# Mutating a helical minibinder against a pentatricopeptide repeat protein

The binder covers a largely helical surface on a pentatricopeptide repeat-containing protein from rosids, where aliphatic and aromatic side chains lie among polar and positively charged ones. It is a 68-residue minibinder that meets this surface with two helices. All structures and effects on binding described here come from computation rather than measurement.

Target sequence: MKSGLKVFDEIPKWNVVAWTSLIAGYVNNDCASEAIRVFKDMESLNVEPNEITLVNVHVACARSRDLGTGKLVHSRVHQLGYDPFVSNCNPNLVLATAIFNVYVKCSNLNTARDLFDKMPKRNLVAWN

Starting binder: MSKSKKKKSKEEREEAKEAIAELIDINTEVIKEMVERIRKEGPSDKTRQLLMAAIHIQMSLIEAFLDL

Predicted complex (target, then binder):
């Protein structure tokens, strides 16, 4: 009974906002690899990422120049229905630009060009 | 054929630079809109995180533009 703290026995059920804030904090502190690791932990605990989560993870992938993870997260964006490059989706221009930036930073210029041709209309207003 | 390969690689870089420049302009407008909303309504955790992410994206795009 001496160690009452059971952090891994009482892993808090953080909501998406808490996980996203931790990921964003790692991105803001130049810790891209940790941001990616936290995202993977979030998903392994079945917490569904939101658009802000996915933007920050792509920022981390671009900074790390991690094309493999960037592709996996882009595929996850599609699976979750957030893909800004599909005409029937509710376009998120920040997310589209974050995804594009991954391919540019990773020198995958053919994919970057293809995505640019599919970029949502430039006059779309960012959500509030 | 070898000269064609070298010229195509340069052409790809120039096309990428133009695409990046356009996205820098677009992302600038997004940042401006976010700041204006914060001025009207005050910041929120959501708007703060999105604005910071947009700024990171802008820095990354500018770096890529200058490196190509």
């Amino acid at each position: 009974m001496k160690s009452g703290l059971k952090v891994f026995d009482e892993i808090p059920k953080w909501n998406v906002v808490a996980w996203t804030s931790l990921i964003a904090g790692y991105v803001n502190n130049d810790c891209a690899s940790e941001a990616i690791r936290v995202f993977k932990d979030m998903e392994s605990l079945n917490v569904e990422p939101n658009e802000i989560t996915l933007v920050n993870v792509h920022v981390a992938c671009a900074r790390s120049r991690d094309l493999g993870t960037g592709k996996l997260v882009h595929s996850r964006v599609h699976q979750l229905g957030y893909d800004p490059f599909v005409s029937n989706c509710n376009p998120n221009l920040v997310l589209a630009t974050a995804i594009f930036n991954v391919y540019v930073k990773c020198s995958n210029l053919n994919t970057a060009r293809d995505l640019f041709d599919k970029m949502p209309k430039r006059n779309l207003v960012a959500w509030n | 054929m070898s000269k064609s390969k070298k010229k195509k690689s340069k052409e790809e870089r120039e096309e990428a630079k133009e695409a990046i420049a356009e996205l820098i302009d677009i992302n600038t407008e997004v940042i401006k809109e976010m700041v204006e909303r914060i001025r009207k309504e005050g910041p929120s955790d959501k708007t703060r995180q999105l604005l910071m992410a947009a700024i990171h994206i802008q820095m990354s795009l500018i770096e890529a533009f200058l490196d190509l």

At the start, binder helix 1 lies against target L93, F100, V104, L109, F116 and M119 and forms a salt bridge with R113. Helix 2 covers target residues including I52, V59, T97 and A98, with polar links to S21, N28, R63, N101 and K105. Each mutant is made from, and compared with, the working design, meaning the best design so far.

## 1. I20M

The helix 1 mutant I20M is predicted to bind far worse. Methionine touches target F100 and V104 just as isoleucine does, but binder H56 loses target V59 and binder L61 loses target F100. The longer side chain may disturb the seating of helix 2. I20 stays.

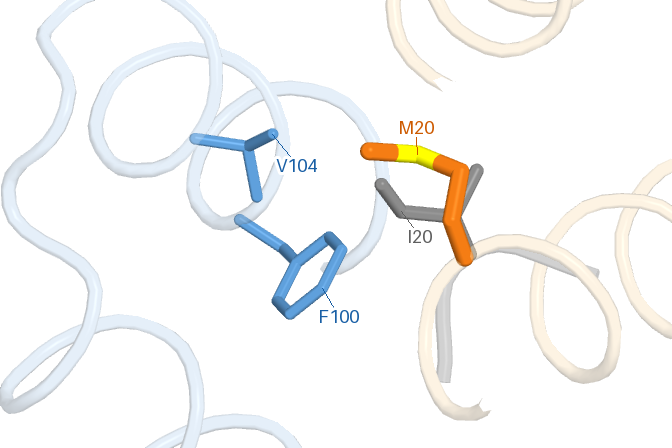
I20M beside target F100 and V104, with the old side chain in gray, the new one in orange and target residues in blue. In every panel, a dashed line is a polar contact in that particular model; only those that persist from model to model count as bonds in the text.

## 2. V30L and A53V

Combining V30L in helix 1 with A53V in helix 2 gives a mutant that ranks far lower. Both original residues only graze the target. L30 now rests against target L93 and L124, and V53 against target V55, while binder Q49 loses its hydrogen bond to target S21. The added bulk may crowd the interface, though neither mutation can be blamed alone. Both are dropped.

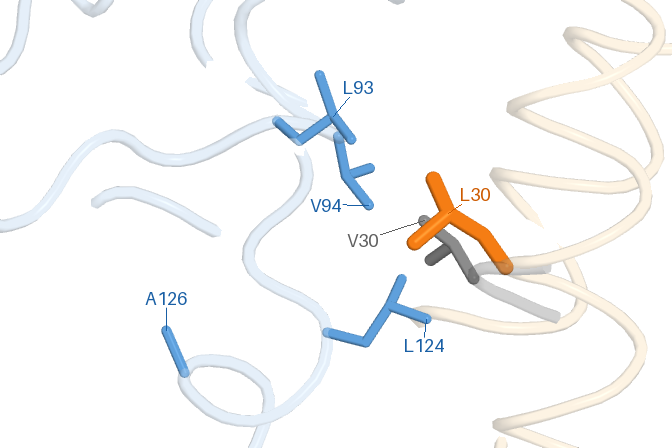
V30L with target L93, V94, L124 and A126.

## 3. T47N

T47N leaves the ranking about where it was. Neither threonine nor asparagine keeps a contact with the target from this helix 2 position, so the exchange of small polar residues probably matters little to the interface. The working design keeps T47.

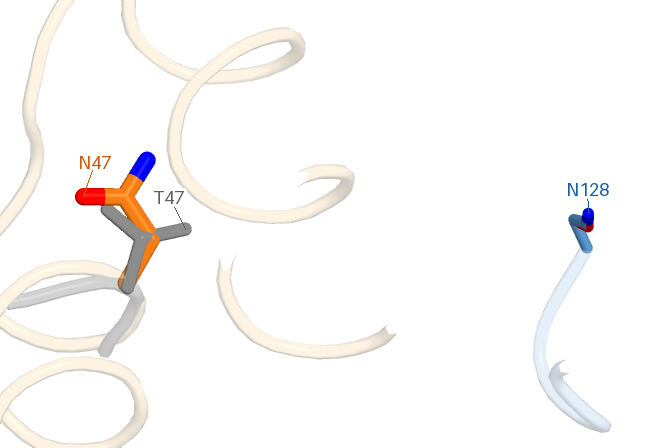
T47N with target N128.

## 4. D67E

With D67E, at the end of helix 2, the design is predicted to bind better. Aspartate has no lasting partner on the target, whereas glutamate forms a salt bridge with target R65. The charge is the same, so the gain likely comes from the reach of one extra methylene group. D67E joins the working design.

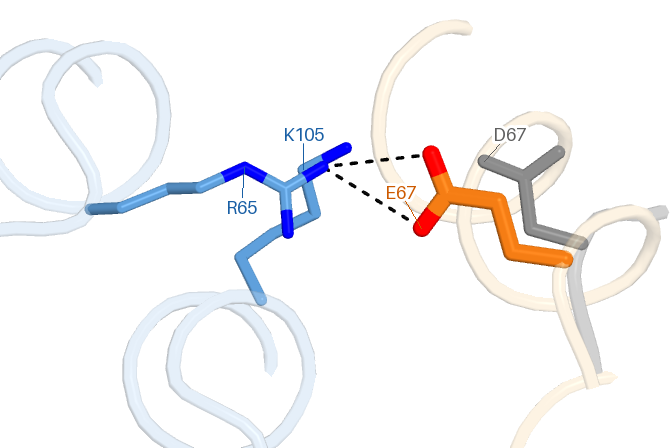
D67E with target R65 and K105.

## 5. V30N and M52Q

The mutant carrying V30N and M52Q ranks far lower. N30 sits more firmly against target L93 and V94 than valine does, and Q52 in helix 2 turns a glancing contact with target N28 into a hydrogen bond. Binder L23 and N27 also gain contact with target T97.

These gains do not explain the result. One possibility is the cost of taking asparagine's polar amide out of water and placing it against hydrophobic side chains, but the two mutations are not separated here. Neither is kept.

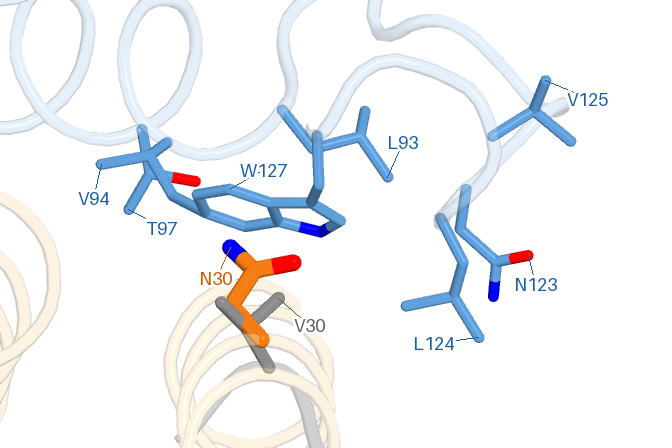
V30N with nearby target residues, including L93, V94, T97 and W127.

## 6. I20P

Predicted binding is far worse with I20P. Isoleucine's contacts with target F100 and V104 disappear, and binder A16, one turn away, loses target L109. Proline lacks the backbone amide hydrogen that a helix uses for bonding, so it probably distorts this stretch of helix 1. The mutation is discarded.

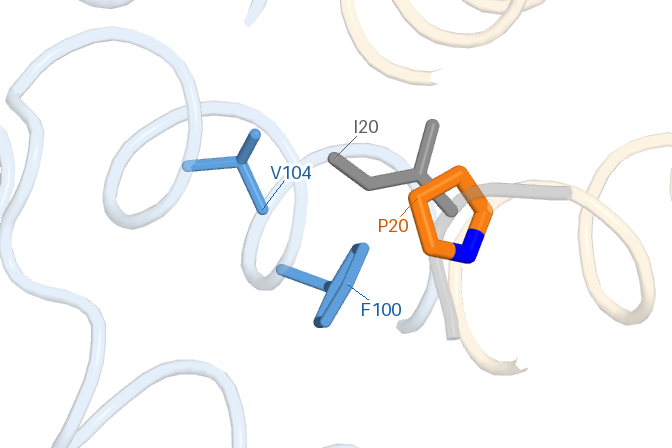
I20P with target F100 and V104.

## 7. I20T and E33D

Together, the helix 1 mutations I20T and E33D rank higher. Threonine only brushes target F100 and V104, where isoleucine makes firm contact. At position 33, a hydrogen bond to target N123 and contact with V125 give way to a hydrogen bond to target W127. Elsewhere, binder A64 settles onto target V104 and binder L68 onto target L109.

A smaller residue at position 20, still branched near the backbone, may let the binder's C-terminal end move closer, but the new bond from D33 could matter as much. Both mutations enter the working design.

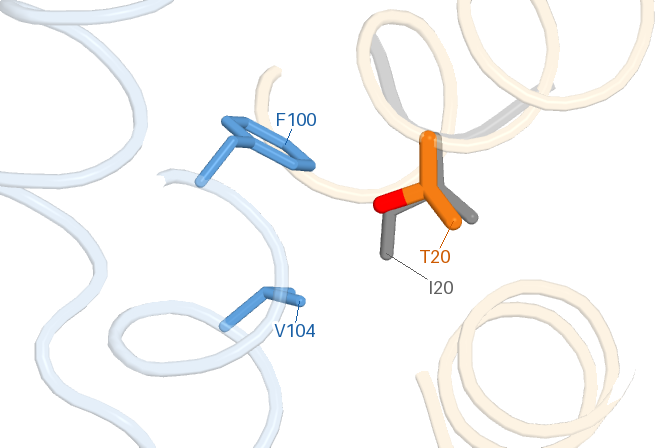
I20T with target F100 and V104.

## 8. S4Y

The S4Y mutant ranks about level with the working design. Position 4 lies near the start of helix 1, away from the interface, and even the large tyrosine ring finds no stable target contact. S4 stays.

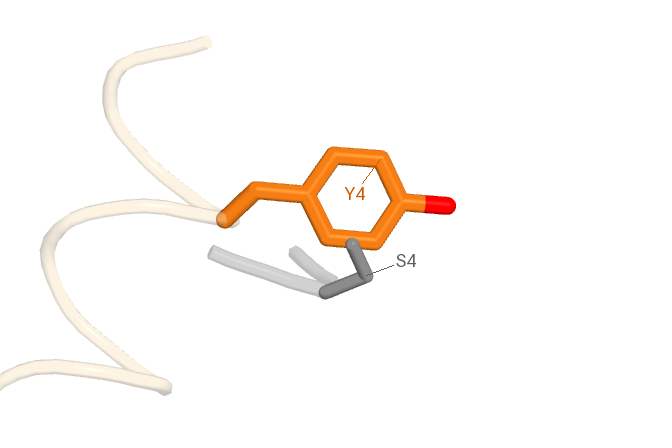
S4Y, with no target residue close enough to be drawn.

## 9. I57W

I57W, in helix 2, is predicted to bind far worse. Isoleucine fits against target V59, T97 and A98. The mutant cannot be placed reliably on the target, so its contacts are unknown. A plausible reading is that tryptophan's double ring is too large for this site. The working design retains I57.

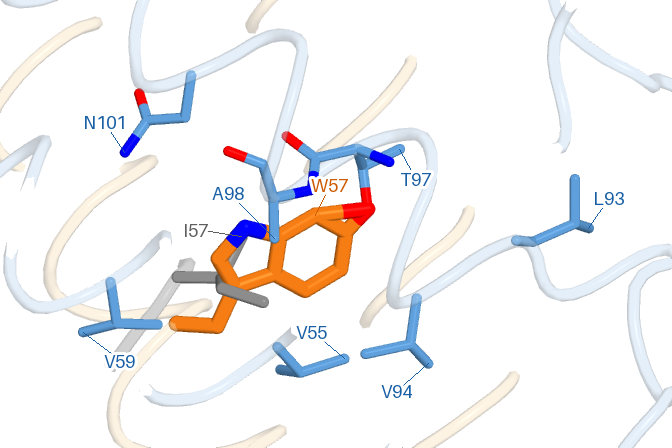
I57W with surrounding target residues, including V59, T97, A98 and N101.

## 10. A16L

The ranking falls far lower with A16L in helix 1. Alanine touches target L109, and leucine extends to target F100 and A112 as well, but binder A19 loses its own contact with F100. The larger side chain may prop the helix away from a surface that alanine lets it approach closely. A16 stays.

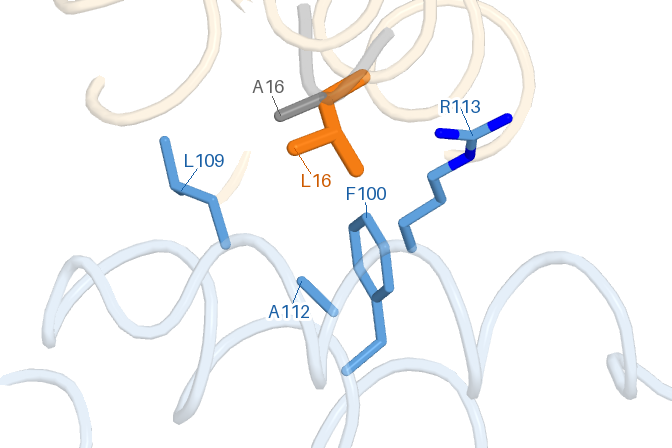
A16L with target F100, L109, A112 and R113.

## 11. E12H

E12H makes little difference to predicted binding. Glutamate at this helix 1 position skims target L109 and N110, while histidine forms a hydrogen bond to N110. At the edge of an interface, such a bond may do little more than replace one with water. The mutation is not carried forward.

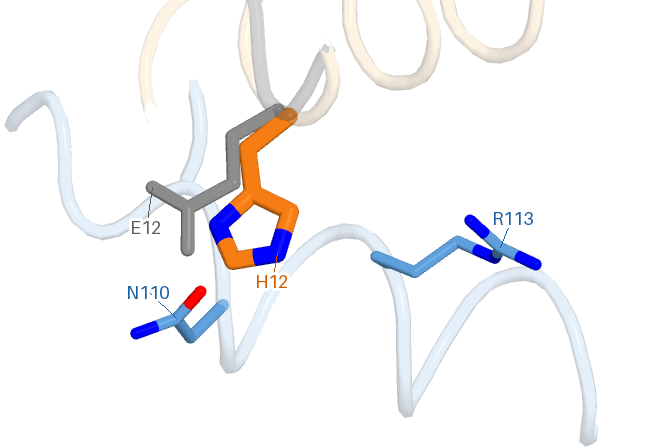
E12H with target N110 and R113.

## 12. L23M

The helix 1 mutant L23M is predicted to bind better. Methionine keeps leucine's contacts with target F100, F116 and M119 and adds T97. Other binder residues gain packing too: T20 with target F100, I26 with target M119 and L50 with target V94. The flexible, unbranched chain, whose sulfur suits aromatic neighbours, probably follows this hydrophobic patch more closely. L23M becomes part of the working design.

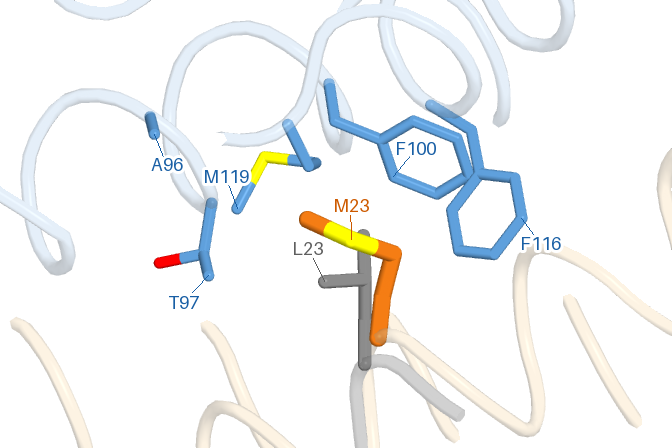
L23M with target A96, T97, F100, F116 and M119.

## 13. E29K and L50K

With E29K in helix 1 and L50K in helix 2, the mutant ranks lower. Position 29 has no persistent target contact before or after. L50 lies against target I52 and V94, and lysine keeps only I52. Putting a charge on this hydrophobic patch is a likely cause, although the charge reversal at position 29 may contribute. Both mutations are dropped.

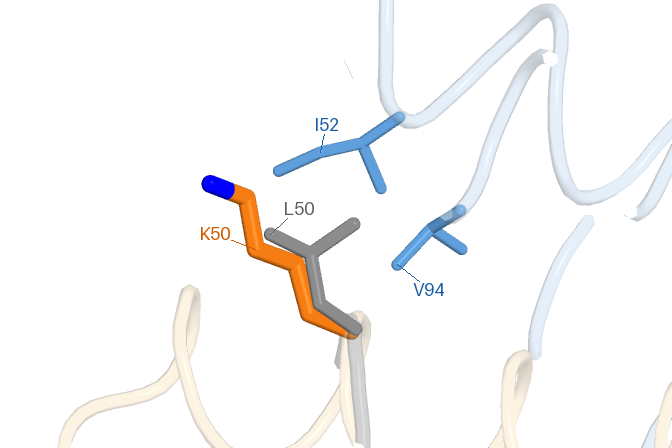
L50K with target I52 and V94.

## 14. L61V

L61V, in helix 2, is predicted to bind worse. Leucine spans target F100 and N101. Valine still touches N101 and adds a backbone hydrogen bond to it, but no longer reaches F100. Binder I26 also loses target M119, and binder H56 loses target V59. Leucine's length appears to support packing across both helices, and L61 stays.

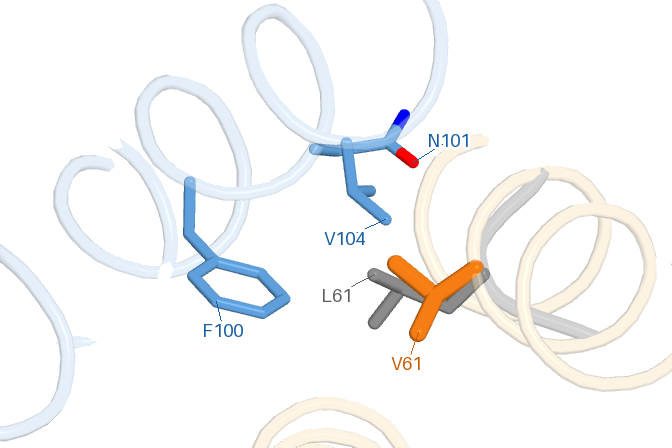
L61V with target F100, N101 and V104.

## 15. E12K and M52Q

Pairing E12K with M52Q leaves the ranking essentially unchanged. In the current working design, E12 touches target L109 and hydrogen-bonds to N110, and lysine keeps only the hydrogen bond. Binder E15 loses its salt bridge with target R113, while Q52 again bonds to target N28.

The gains and losses may cancel, or each may be small. The tolerance of M52Q here points toward V30N as the problem in mutant 5, without proving it. Neither mutation is adopted.

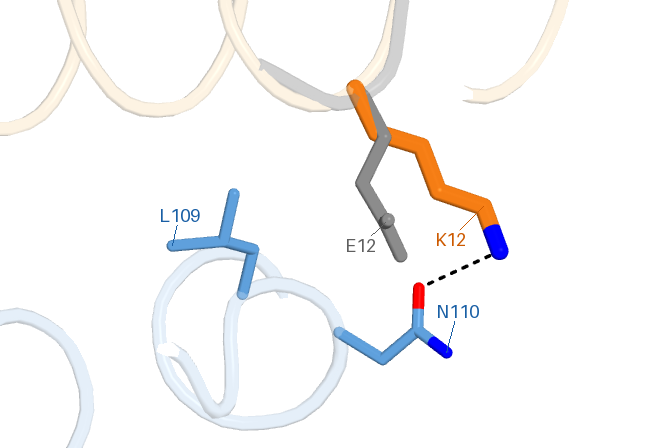
E12K with target L109 and N110.

## 16. S60G

The helix 2 mutant S60G is predicted to bind about as well as the working design. Serine's hydrogen bond to target N101 is lost, and glycine hardly meets N101 or K105. However, binder I57 now touches target N101 and binder L61 gains a backbone hydrogen bond to it, which may compensate. S60 is retained.

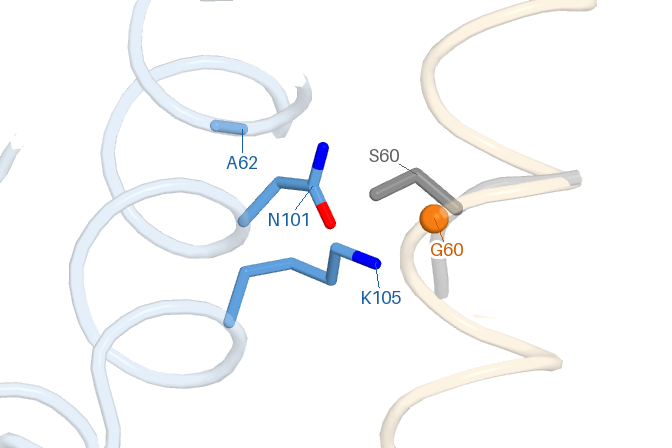
S60G with target A62, N101 and K105.

## 17. S4Y

S4Y, now made in a working design that includes M23, again ranks about the same. Neither serine nor tyrosine engages the target from this end of helix 1, and the mutation is left out.

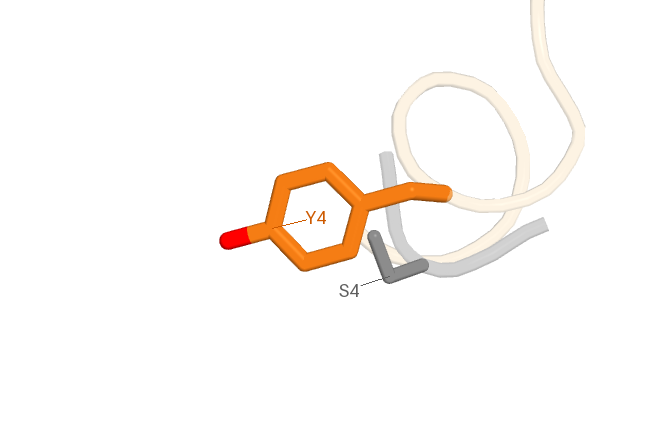
S4Y, with no target residue near enough to appear.

## The final design

The best design overall is mutant 12, which carries I20T, L23M, E33D and D67E. It ranks far higher than the starting binder, and its interface is predicted with confidence.

Final binder: MSKSKKKKSKEEREEAKEATAEMIDINTEVIKDMVERIRKEGPSDKTRQLLMAAIHIQMSLIEAFLEL

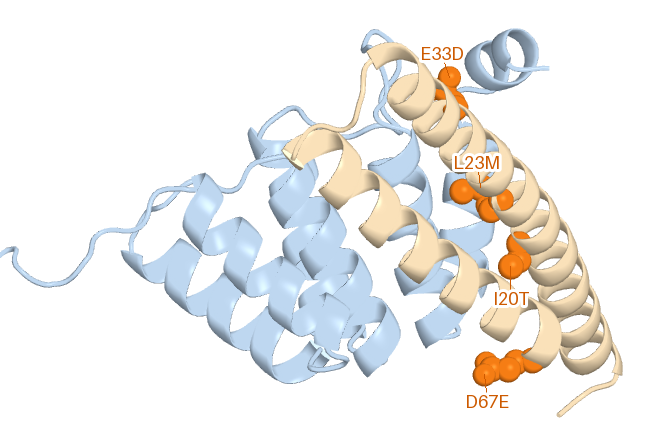
The whole final complex, with the target in pale blue, the binder in pale orange and side chains that differ from the start as orange spheres.

## What this target wants from a binder

The predictions favor a closely fitted hydrophobic core. On binder helix 1, A19 and a flexible methionine at 23 cover target F100 and F116, and a small alanine at 16 sits against target L109. Position 20 seems to suit a compact, branched side chain, with threonine favored in combination with D33. On helix 2, the preferred residues are aliphatic: L50 against target I52 and V94, I57 against target V59, T97 and A98, and L61 reaching target F100.

Around that core, the favored design pairs acidic side chains with the target's basic ones: binder E15 with R113, E63 with K105 and E67 with R65. Only the last is tested directly, and there the longer glutamate is preferred. Binder positions 4, 12, 47 and 60 tolerate the substitutions tried, with no clear benefit.

The predictions argue against extra bulk at binder positions 16 and 57, methionine or proline at 20, and shortening 61 to valine. On the weaker evidence of paired mutations, they also favor keeping V30 and A53 and avoiding lysine at 50. A new contact alone is a poor guide on this surface, where the favored side chains tend to fit while leaving their neighbours' packing intact.